# A minibinder for the lichenan-specific phosphotransferase enzyme IIA component

The binder covers a helical surface on the lichenan-specific phosphotransferase enzyme IIA component from Bacillota, where acidic side chains lie among hydrophobic ones and two histidines stand nearby. The binder has three helices and 66 residues. All structures and binding effects here are computed, not measured, and may be mistaken.

Target sequence: MNESSYDIAFELIANAGDSKSESLMAIEAAREFNFEEANSHLEIATEKLSEAHKIQSSLIQNEARGNKVDVNIILVHAQDHLSGAILMKDQADEFIKLYEIINKLIKGEV

Starting binder: MTIGERARLQKELNRLGQEIKANGVSGREILAAIDFSPETDAELERQVAKARAMLPEARRERRARQ

The two are predicted to dock like this:
């Protein structure tokens, strides 16, 4: 039981961390006007966030069925990683749009 | 480090953690040894070095169990 919650927390941290890193790489690529690359990173960020969300949803469903996992500091910390990854992905979406506008302005297309 | 350089290094740390776990090290042991949210670039580099050292050890231990 306790070992299971640490494994769950690790998987959440790893997947959410990967999503956050991909979102940051998307912003970096968009800053250089490499929008195909930026969108590719954002796609991976979405996939990793989806994996973390599935883990969290499974925990919630199991608790509702009476099969709860012990809550510990590491699992709470893992939730912070998930929240940060969600926010970073939303921000990366907006930064890409902003850099697309900046690119058009530089090229005189607006 | 630039934001992209830090992101790539963080992703490498996460990948190393996953490989260590795949070689039989528990999530508890990994989280006790490695900080996956380092505050500084220097600390991130330290954690990556630590994970890189752990992986060959984990592989040797897995082979010894087979």
């Amino acid at each position: 039981m306790n070992e299971s919650s640490y494994d769950i927390a690790f998987e959440l941290i790893a997947n959410a961390g990967d999503s956050k890193s991909e979102s940051l790489m998307a912003i970096e690529a968009a800053r250089e006007f490499n929008f195909e690359e930026a969108n590719s990173h954002l796609e991976i960020a979405t996939e990793k966030l989806s994996e973390a969300h599935k883990i969290q949803s499974s925990l919630i469903q199991n608790e509702a069925r009476g099969n709860k996992v012990d809550v510990n500091i590491i699992l709470v910390h893992a939730q912070d990683h998930l929240s940060g990854a969600i926010l970073m992905k939303d921000q990366a979406d907006e930064f890409i749009k902003l850099y697309e506008i900046i690119n058009k302005l530089i090229k005189g297309e607006v | 480090m630039t934001i992209g350089e830090r992101a790539r290094l963080q992703k490498e740390l996460n990948r190393l953690g996953q490989e260590i776990k795949a070689n039989g090290v528990s999530g508890r042991e990994i989280l006790a040894a490695i900080d996956f949210s380092p505050e500084t670039d220097a600390e991130l580099e330290r954690q990556v070095a630590k994970a890189r050292a752990m992986l060959p050890e984990a592989r040797r231990e897995r082979r010894a169990r087979q």

Each round mutates the current lead, initially the starting binder, and is compared with it. Mutations carry forward only when they yield a new lead.

## Helices 1 and 2 and the following loop

Round 1 puts glutamate in place of Gly4 and valine in place of Ala7 in binder helix 1. Gly4 grazes target Met25 and Glu28, while Ala7 rests against Ser21 and Leu24, its backbone hydrogen-bonded to Ser21. The pair is predicted to impair binding severely. No reliable bound structure emerges; crowding by valine or repulsion from Glu28 could be responsible.

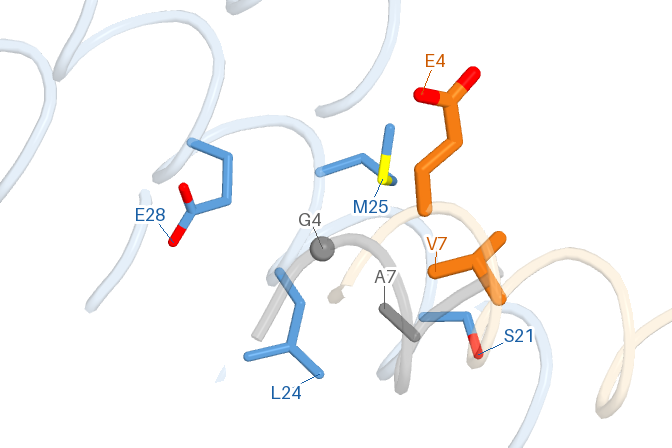
Glutamate in place of Gly4 and valine in place of Ala7 near Ser21, Leu24, Met25 and Glu28, with old side chains gray, new ones orange and target residues blue. In every panel, a dashed line is a polar contact in that particular model; some don't hold up in repeat predictions, and the text doesn't count them.

Round 2 tries asparagine in place of Gln18, which touches target Phe10 and Ala14 and hydrogen-bonds to Glu11, and valine in place of Leu31, which also meets Phe10. With both, the complex is expected to be less stable. Its arrangement is uncertain, but the shorter side chains may fail to reach their partners.

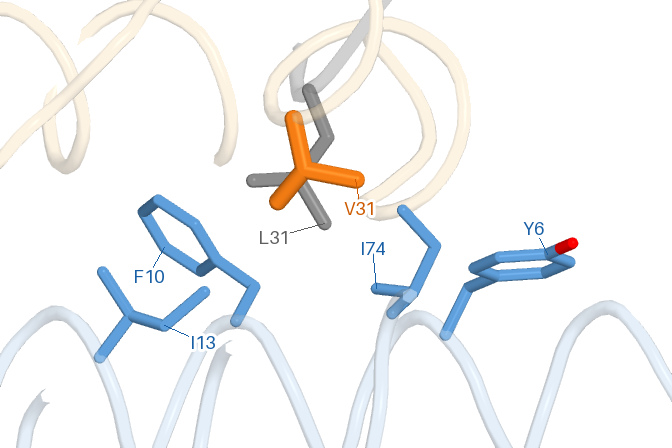
Valine in place of Leu31, with target Tyr6, Phe10, Ile13 and Ile74.

Round 3 introduces aspartate in place of Ser37, a loop residue hydrogen-bonded to target His77 and His81. The predicted result is an improvement, and this becomes the current lead. Asp37 lies against both histidines, and its carboxylate plausibly suits rings that can donate hydrogen bonds and carry positive charge.

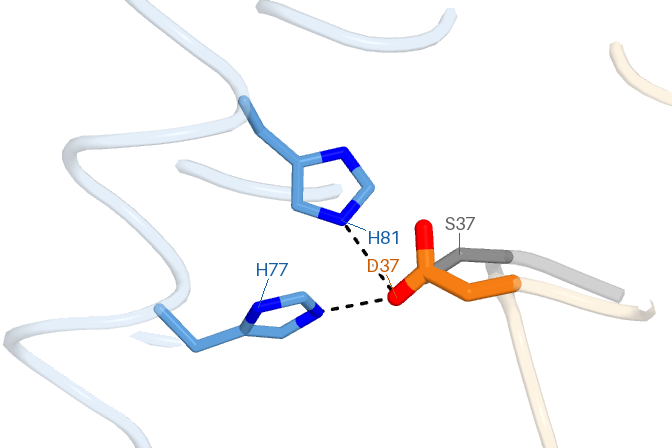
Aspartate in place of Ser37, with target His77 and His81.

Round 4 places methionine in place of Lys21, which lies along target Asp7 and Phe10 and forms a salt bridge with Glu11. The mutation is predicted to improve binding and is kept. Met21 touches the same residues without the salt bridge, although the loop loosens against Ile13 and His81. Covering Phe10 with a nonpolar chain may be worth more than the ion pair.

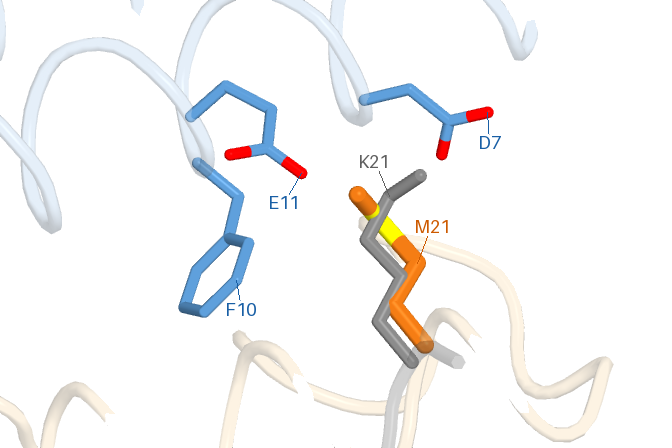
Methionine in place of Lys21, with target Asp7, Phe10 and Glu11.

## The target's amino-terminal end and histidine pair

Round 5 tests leucine in place of Arg28, which leans on target Glu3 and Tyr6 from helix 2 and forms a salt bridge with Glu3. Assuming this change, the modelled complex is less stable. Leucine retains only Tyr6, suggesting that the charge pairing matters here.

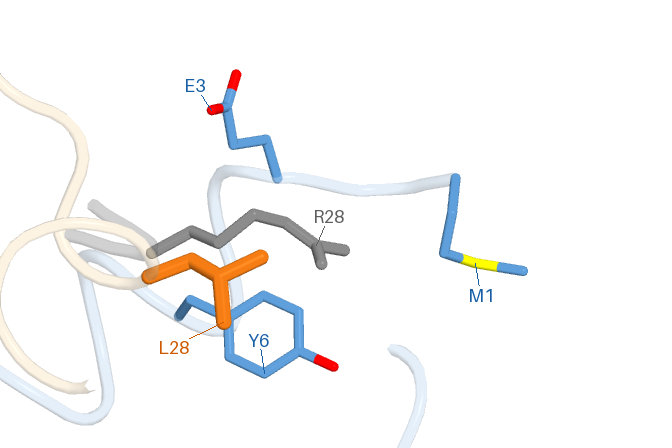
Leucine in place of Arg28, with target Met1, Glu3 and Tyr6.

Round 6 brings alanine in place of Gly27, whose backbone hydrogen-bonds to target Asp7. In sum, the prediction is a setback. Alanine touches Tyr6, Asp7 and Phe10, but that bond disappears, as does the one from binder Gln18 to Glu11. Even a methyl group seems to hinder close approach.

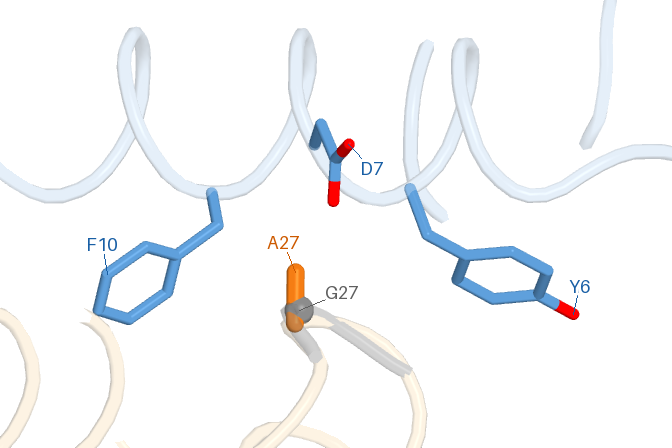
Alanine in place of Gly27, with target Tyr6, Asp7 and Phe10.

Round 7 uses leucine in place of Asp37, which in the current lead hydrogen-bonds to target His77 and His81. This is expected to impair binding. Leucine touches both rings but cannot hydrogen-bond, so they appear to prefer a polar partner.

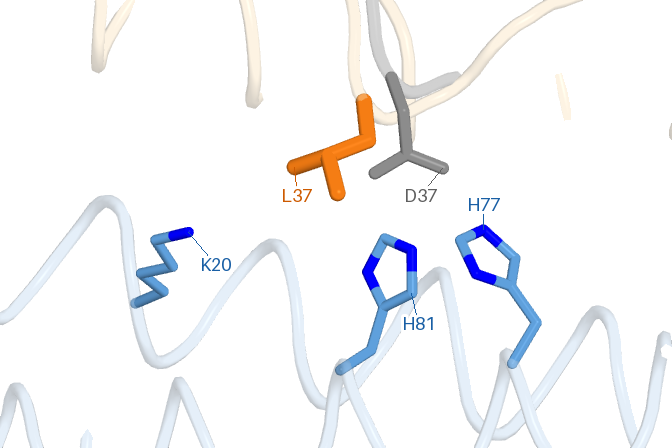
Leucine in place of Asp37, with target Lys20, His77 and His81.

Round 8 combines glycine in place of Ala7, beside target Ser21 and Leu24, with alanine in place of Arg28, the partner of Glu3 and Tyr6. The resulting complex is predicted to be much less stable. Gly7 keeps only its backbone bond to Ser21, and Ala28 only Tyr6. Lost packing, the missing salt bridge and glycine's poor helix propensity could all contribute.

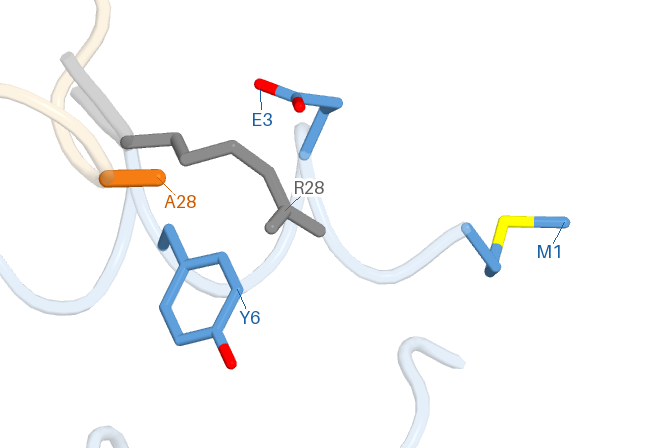
Alanine in place of Arg28, with target Met1, Glu3 and Tyr6.

## The middle of helix 1 and its neighbors

Round 9 pairs asparagine in place of Gln10, which brushes target Ser21, with arginine in place of Gln18, next to Phe10, Glu11 and Ala14. The computed verdict is an improvement, and both mutations enter the lead. Asn10 still only brushes Ser21. Arg18 keeps Phe10 and Ala14 and trades the Glu11 bond for a hydrogen bond to Asn15 and a salt bridge with Asp18. These may outweigh repulsion from nearby target Lys48, though neither mutation is tested alone.

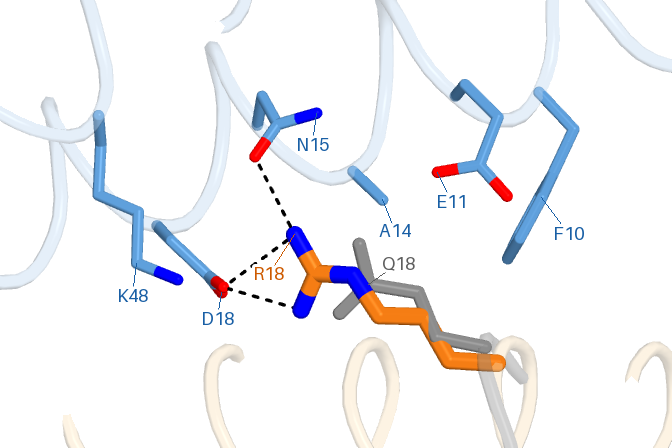
Arginine in place of Gln18, with target Phe10, Glu11, Ala14, Asn15, Asp18 and Lys48.

Round 10 has histidine in place of Arg18, with its bonds to target Asn15 and Asp18, and leucine in place of Asp37, now resting on His81. Together they are predicted to impair binding. His18 keeps Phe10 and bonds to Glu11 but loses the salt bridge, while Leu37 touches both histidines. Leucine alone was already unfavorable, so histidine's share is unclear.

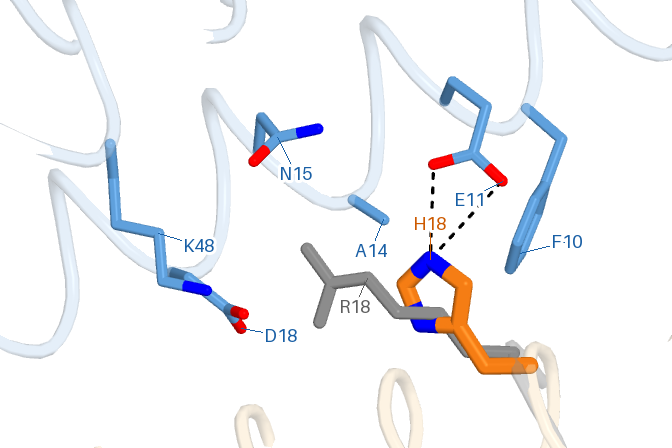
Histidine in place of Arg18, with target Phe10, Glu11, Asn15 and Asp18.

Round 11 sets tyrosine in place of Asn14, which touches target Ala14 and hydrogen-bonds to Asp18, and serine in place of Leu31, which covers Tyr6 and Phe10. Given both, the complex is expected to be less stable. Tyr14 spreads over Ala14, Gly17 and Asp18 without the hydrogen bond, and Ser31 merely skims Tyr6 and Ile74. Binder Ile30 and Phe36 also leave Phe10 and Ile13, respectively, suggesting a loosened hydrophobic cluster.

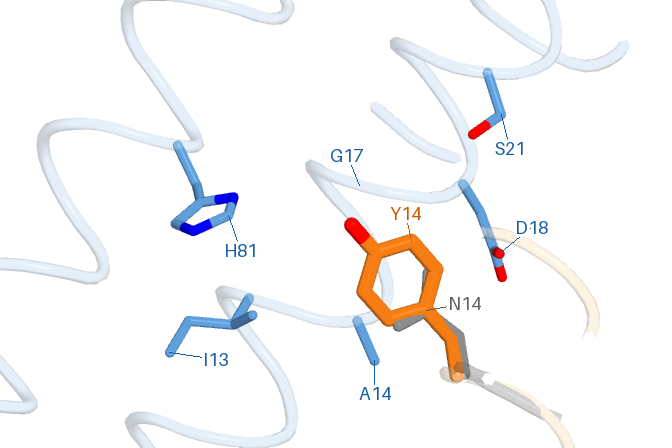
Tyrosine in place of Asn14, with target Ala14, Gly17 and Asp18.

## Helix 3 and the loop before helix 2

Round 12 gives lysine in place of Arg62, a helix 3 residue with no lasting target contact. The prediction amounts to a neutral change. Lysine preserves the charge and also stays clear of the target.

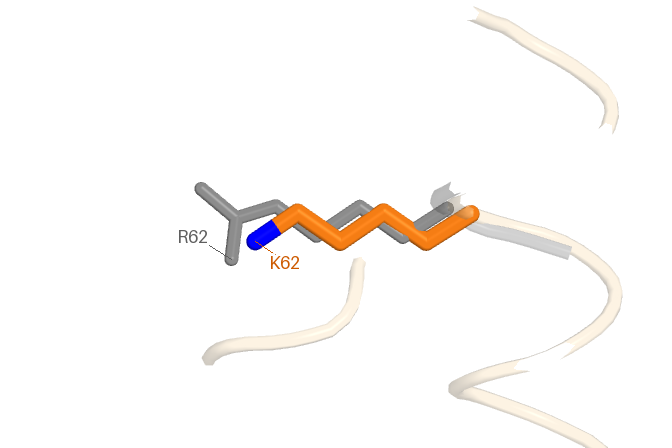
Lysine in place of Arg62, with no target residue close enough to draw.

Round 13 puts glutamate in place of Ala42, also off the interface in helix 3. This makes little difference to predicted binding, presumably because the added charge meets no target residue.

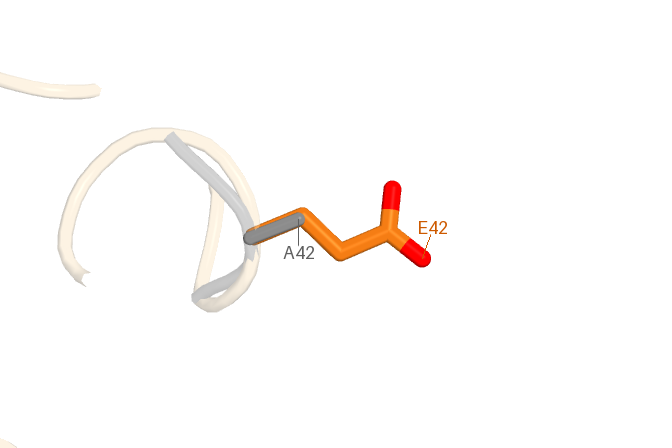
Glutamate in place of Ala42, with no target residue close enough to draw.

Round 14 joins aspartate in place of Ser26, which grazes target Glu3 and Asp7, to phenylalanine in place of Lys50, away from the target. The modelled complex is about as stable as before. Asp26 only brushes Asp7 and Phe50 finds no partner; reduced packing by binder Arg28 and Phe36 has no evident cost.

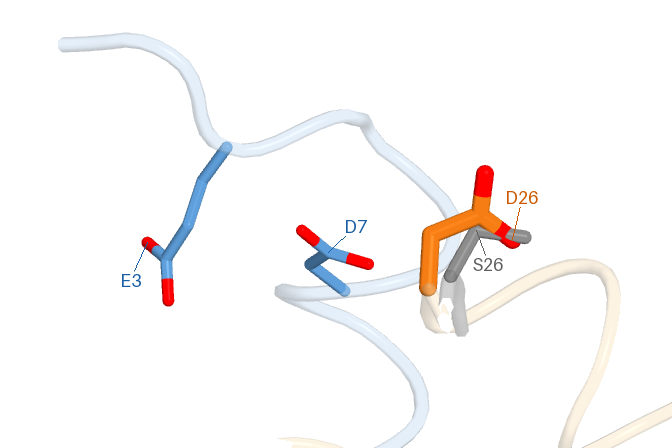
Aspartate in place of Ser26, with target Glu3 and Asp7.

## The length of helix 1 and the binder's periphery

Round 15 tries leucine in place of Ala7, against target Ser21 and Leu24, and lysine in place of Arg18, the partner of Asn15 and Asp18. The predicted outcome is a large setback. Lys18 reproduces arginine's contacts. Leu7 reaches Met25 but loses the backbone bond to Ser21, while binder Ile3 leaves Leu24 and Arg8 loses its salt bridge with Glu28. Leucine may wedge the helices apart, though lysine's effect is not separated.

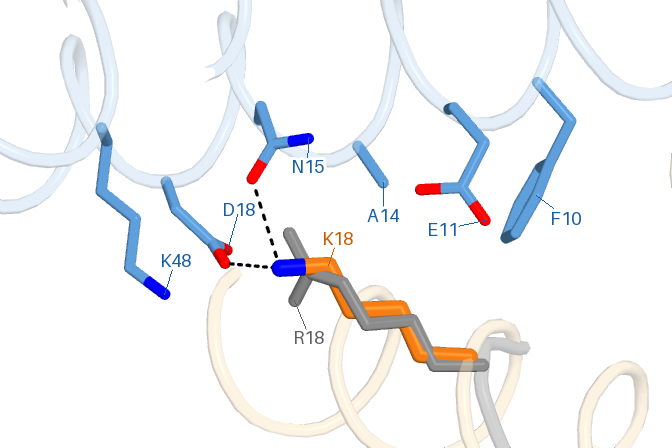
Lysine in place of Arg18, with target Phe10, Ala14, Asn15, Asp18 and Lys48.

Round 16 combines serine in place of Thr40 with glutamate in place of Ala42, where neither original residue engages the target. The pair is expected to leave binding about the same, and both replacements remain outside the interface.

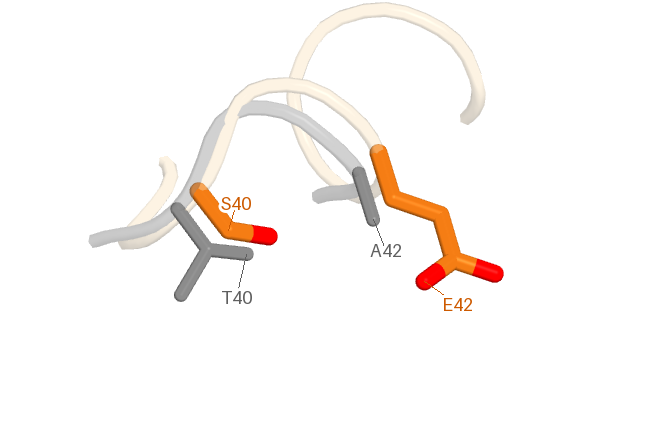
Serine in place of Thr40 and glutamate in place of Ala42, with no target residue close enough to draw.

Round 17 tests arginine in place of Lys50, which makes no steady contact from helix 3. With it, the complex is expected to be roughly as stable as before. Arginine likewise finds no target partner.

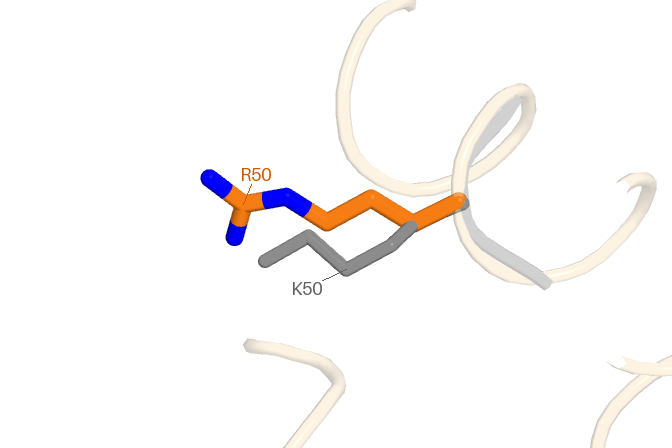
Arginine in place of Lys50, with no target residue close enough to draw.

Round 18 introduces asparagine in place of Met21, against target Asp7 and Phe10, and valine in place of Asp37, against His81. The computed result is a large setback. Asn21 retains only Phe10, Val37 stays on His81, and binder Phe36 loses Ile13. A polar group beside the aromatic ring and a nonpolar one beside the histidine may both be mismatched.

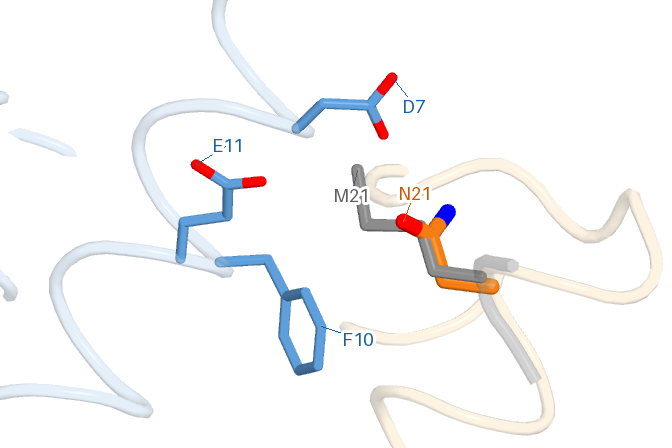
Asparagine in place of Met21, with target Asp7, Phe10 and Glu11.

Round 19 puts serine in place of Gly17, which scarcely reaches target Phe10, and serine in place of Ala32, which has no steady target contact. The pair is predicted to improve binding and is kept. Ser17 settles against Phe10 and binder Asp37 regains His77, while Met21 leaves Asp7. Ser32 remains off the interface, so filling space beside Phe10 is the likelier, though unproven, explanation.

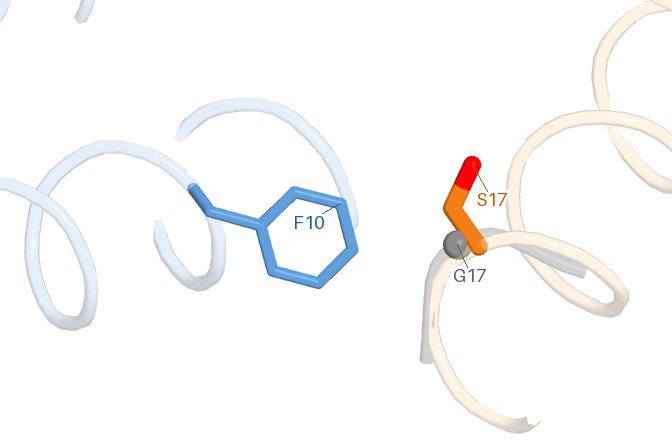
Serine in place of Gly17, with target Phe10.

## What the target asks of a binder

The round 19 design is the best overall, with a confidently modelled interface and predicted binding far better than at the start. It carries the new binder residues Asn10, Ser17, Arg18, Met21, Ser32 and Asp37.

Final binder: MTIGERARLNKELNRLSREIMANGVSGREILSAIDFDPETDAELERQVAKARAMLPEARRERRARQ

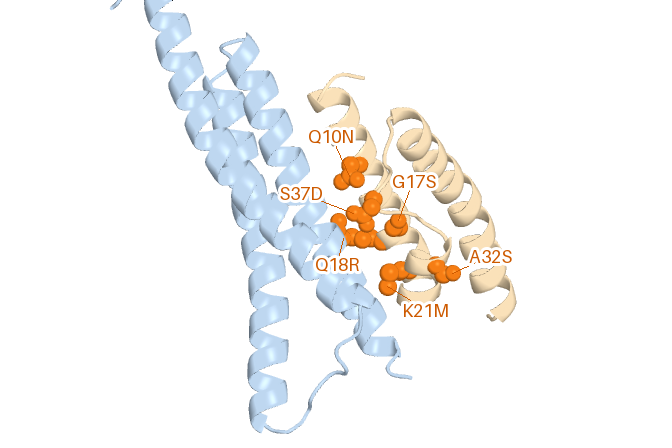
The final complex, with the target pale blue, the binder pale orange and side chains that differ from the start as orange spheres.

The predictions favor enclosing target Phe10, here with binder Ser17, Met21, the stem of Arg18, and hydrophobic Ile30, Leu31 and Phe36. Around that center they favor complementary polar groups: binder Arg28 for target Glu3, Asn14 and Arg18 for Asp18, and Asp37 for the histidines. Binder Arg8 and Lys11, never varied, pair with target Glu28 and Glu22.

Where the backbone approaches closely, the models prefer small residues: glycine at binder position 27 and alanine at 7, although the latter is only varied alongside other mutations. They argue against a side chain at 27, nonpolar replacements at 28 or 37 and, less certainly, shortening Leu31. The mutations tried in helix 3 offer no predicted gain.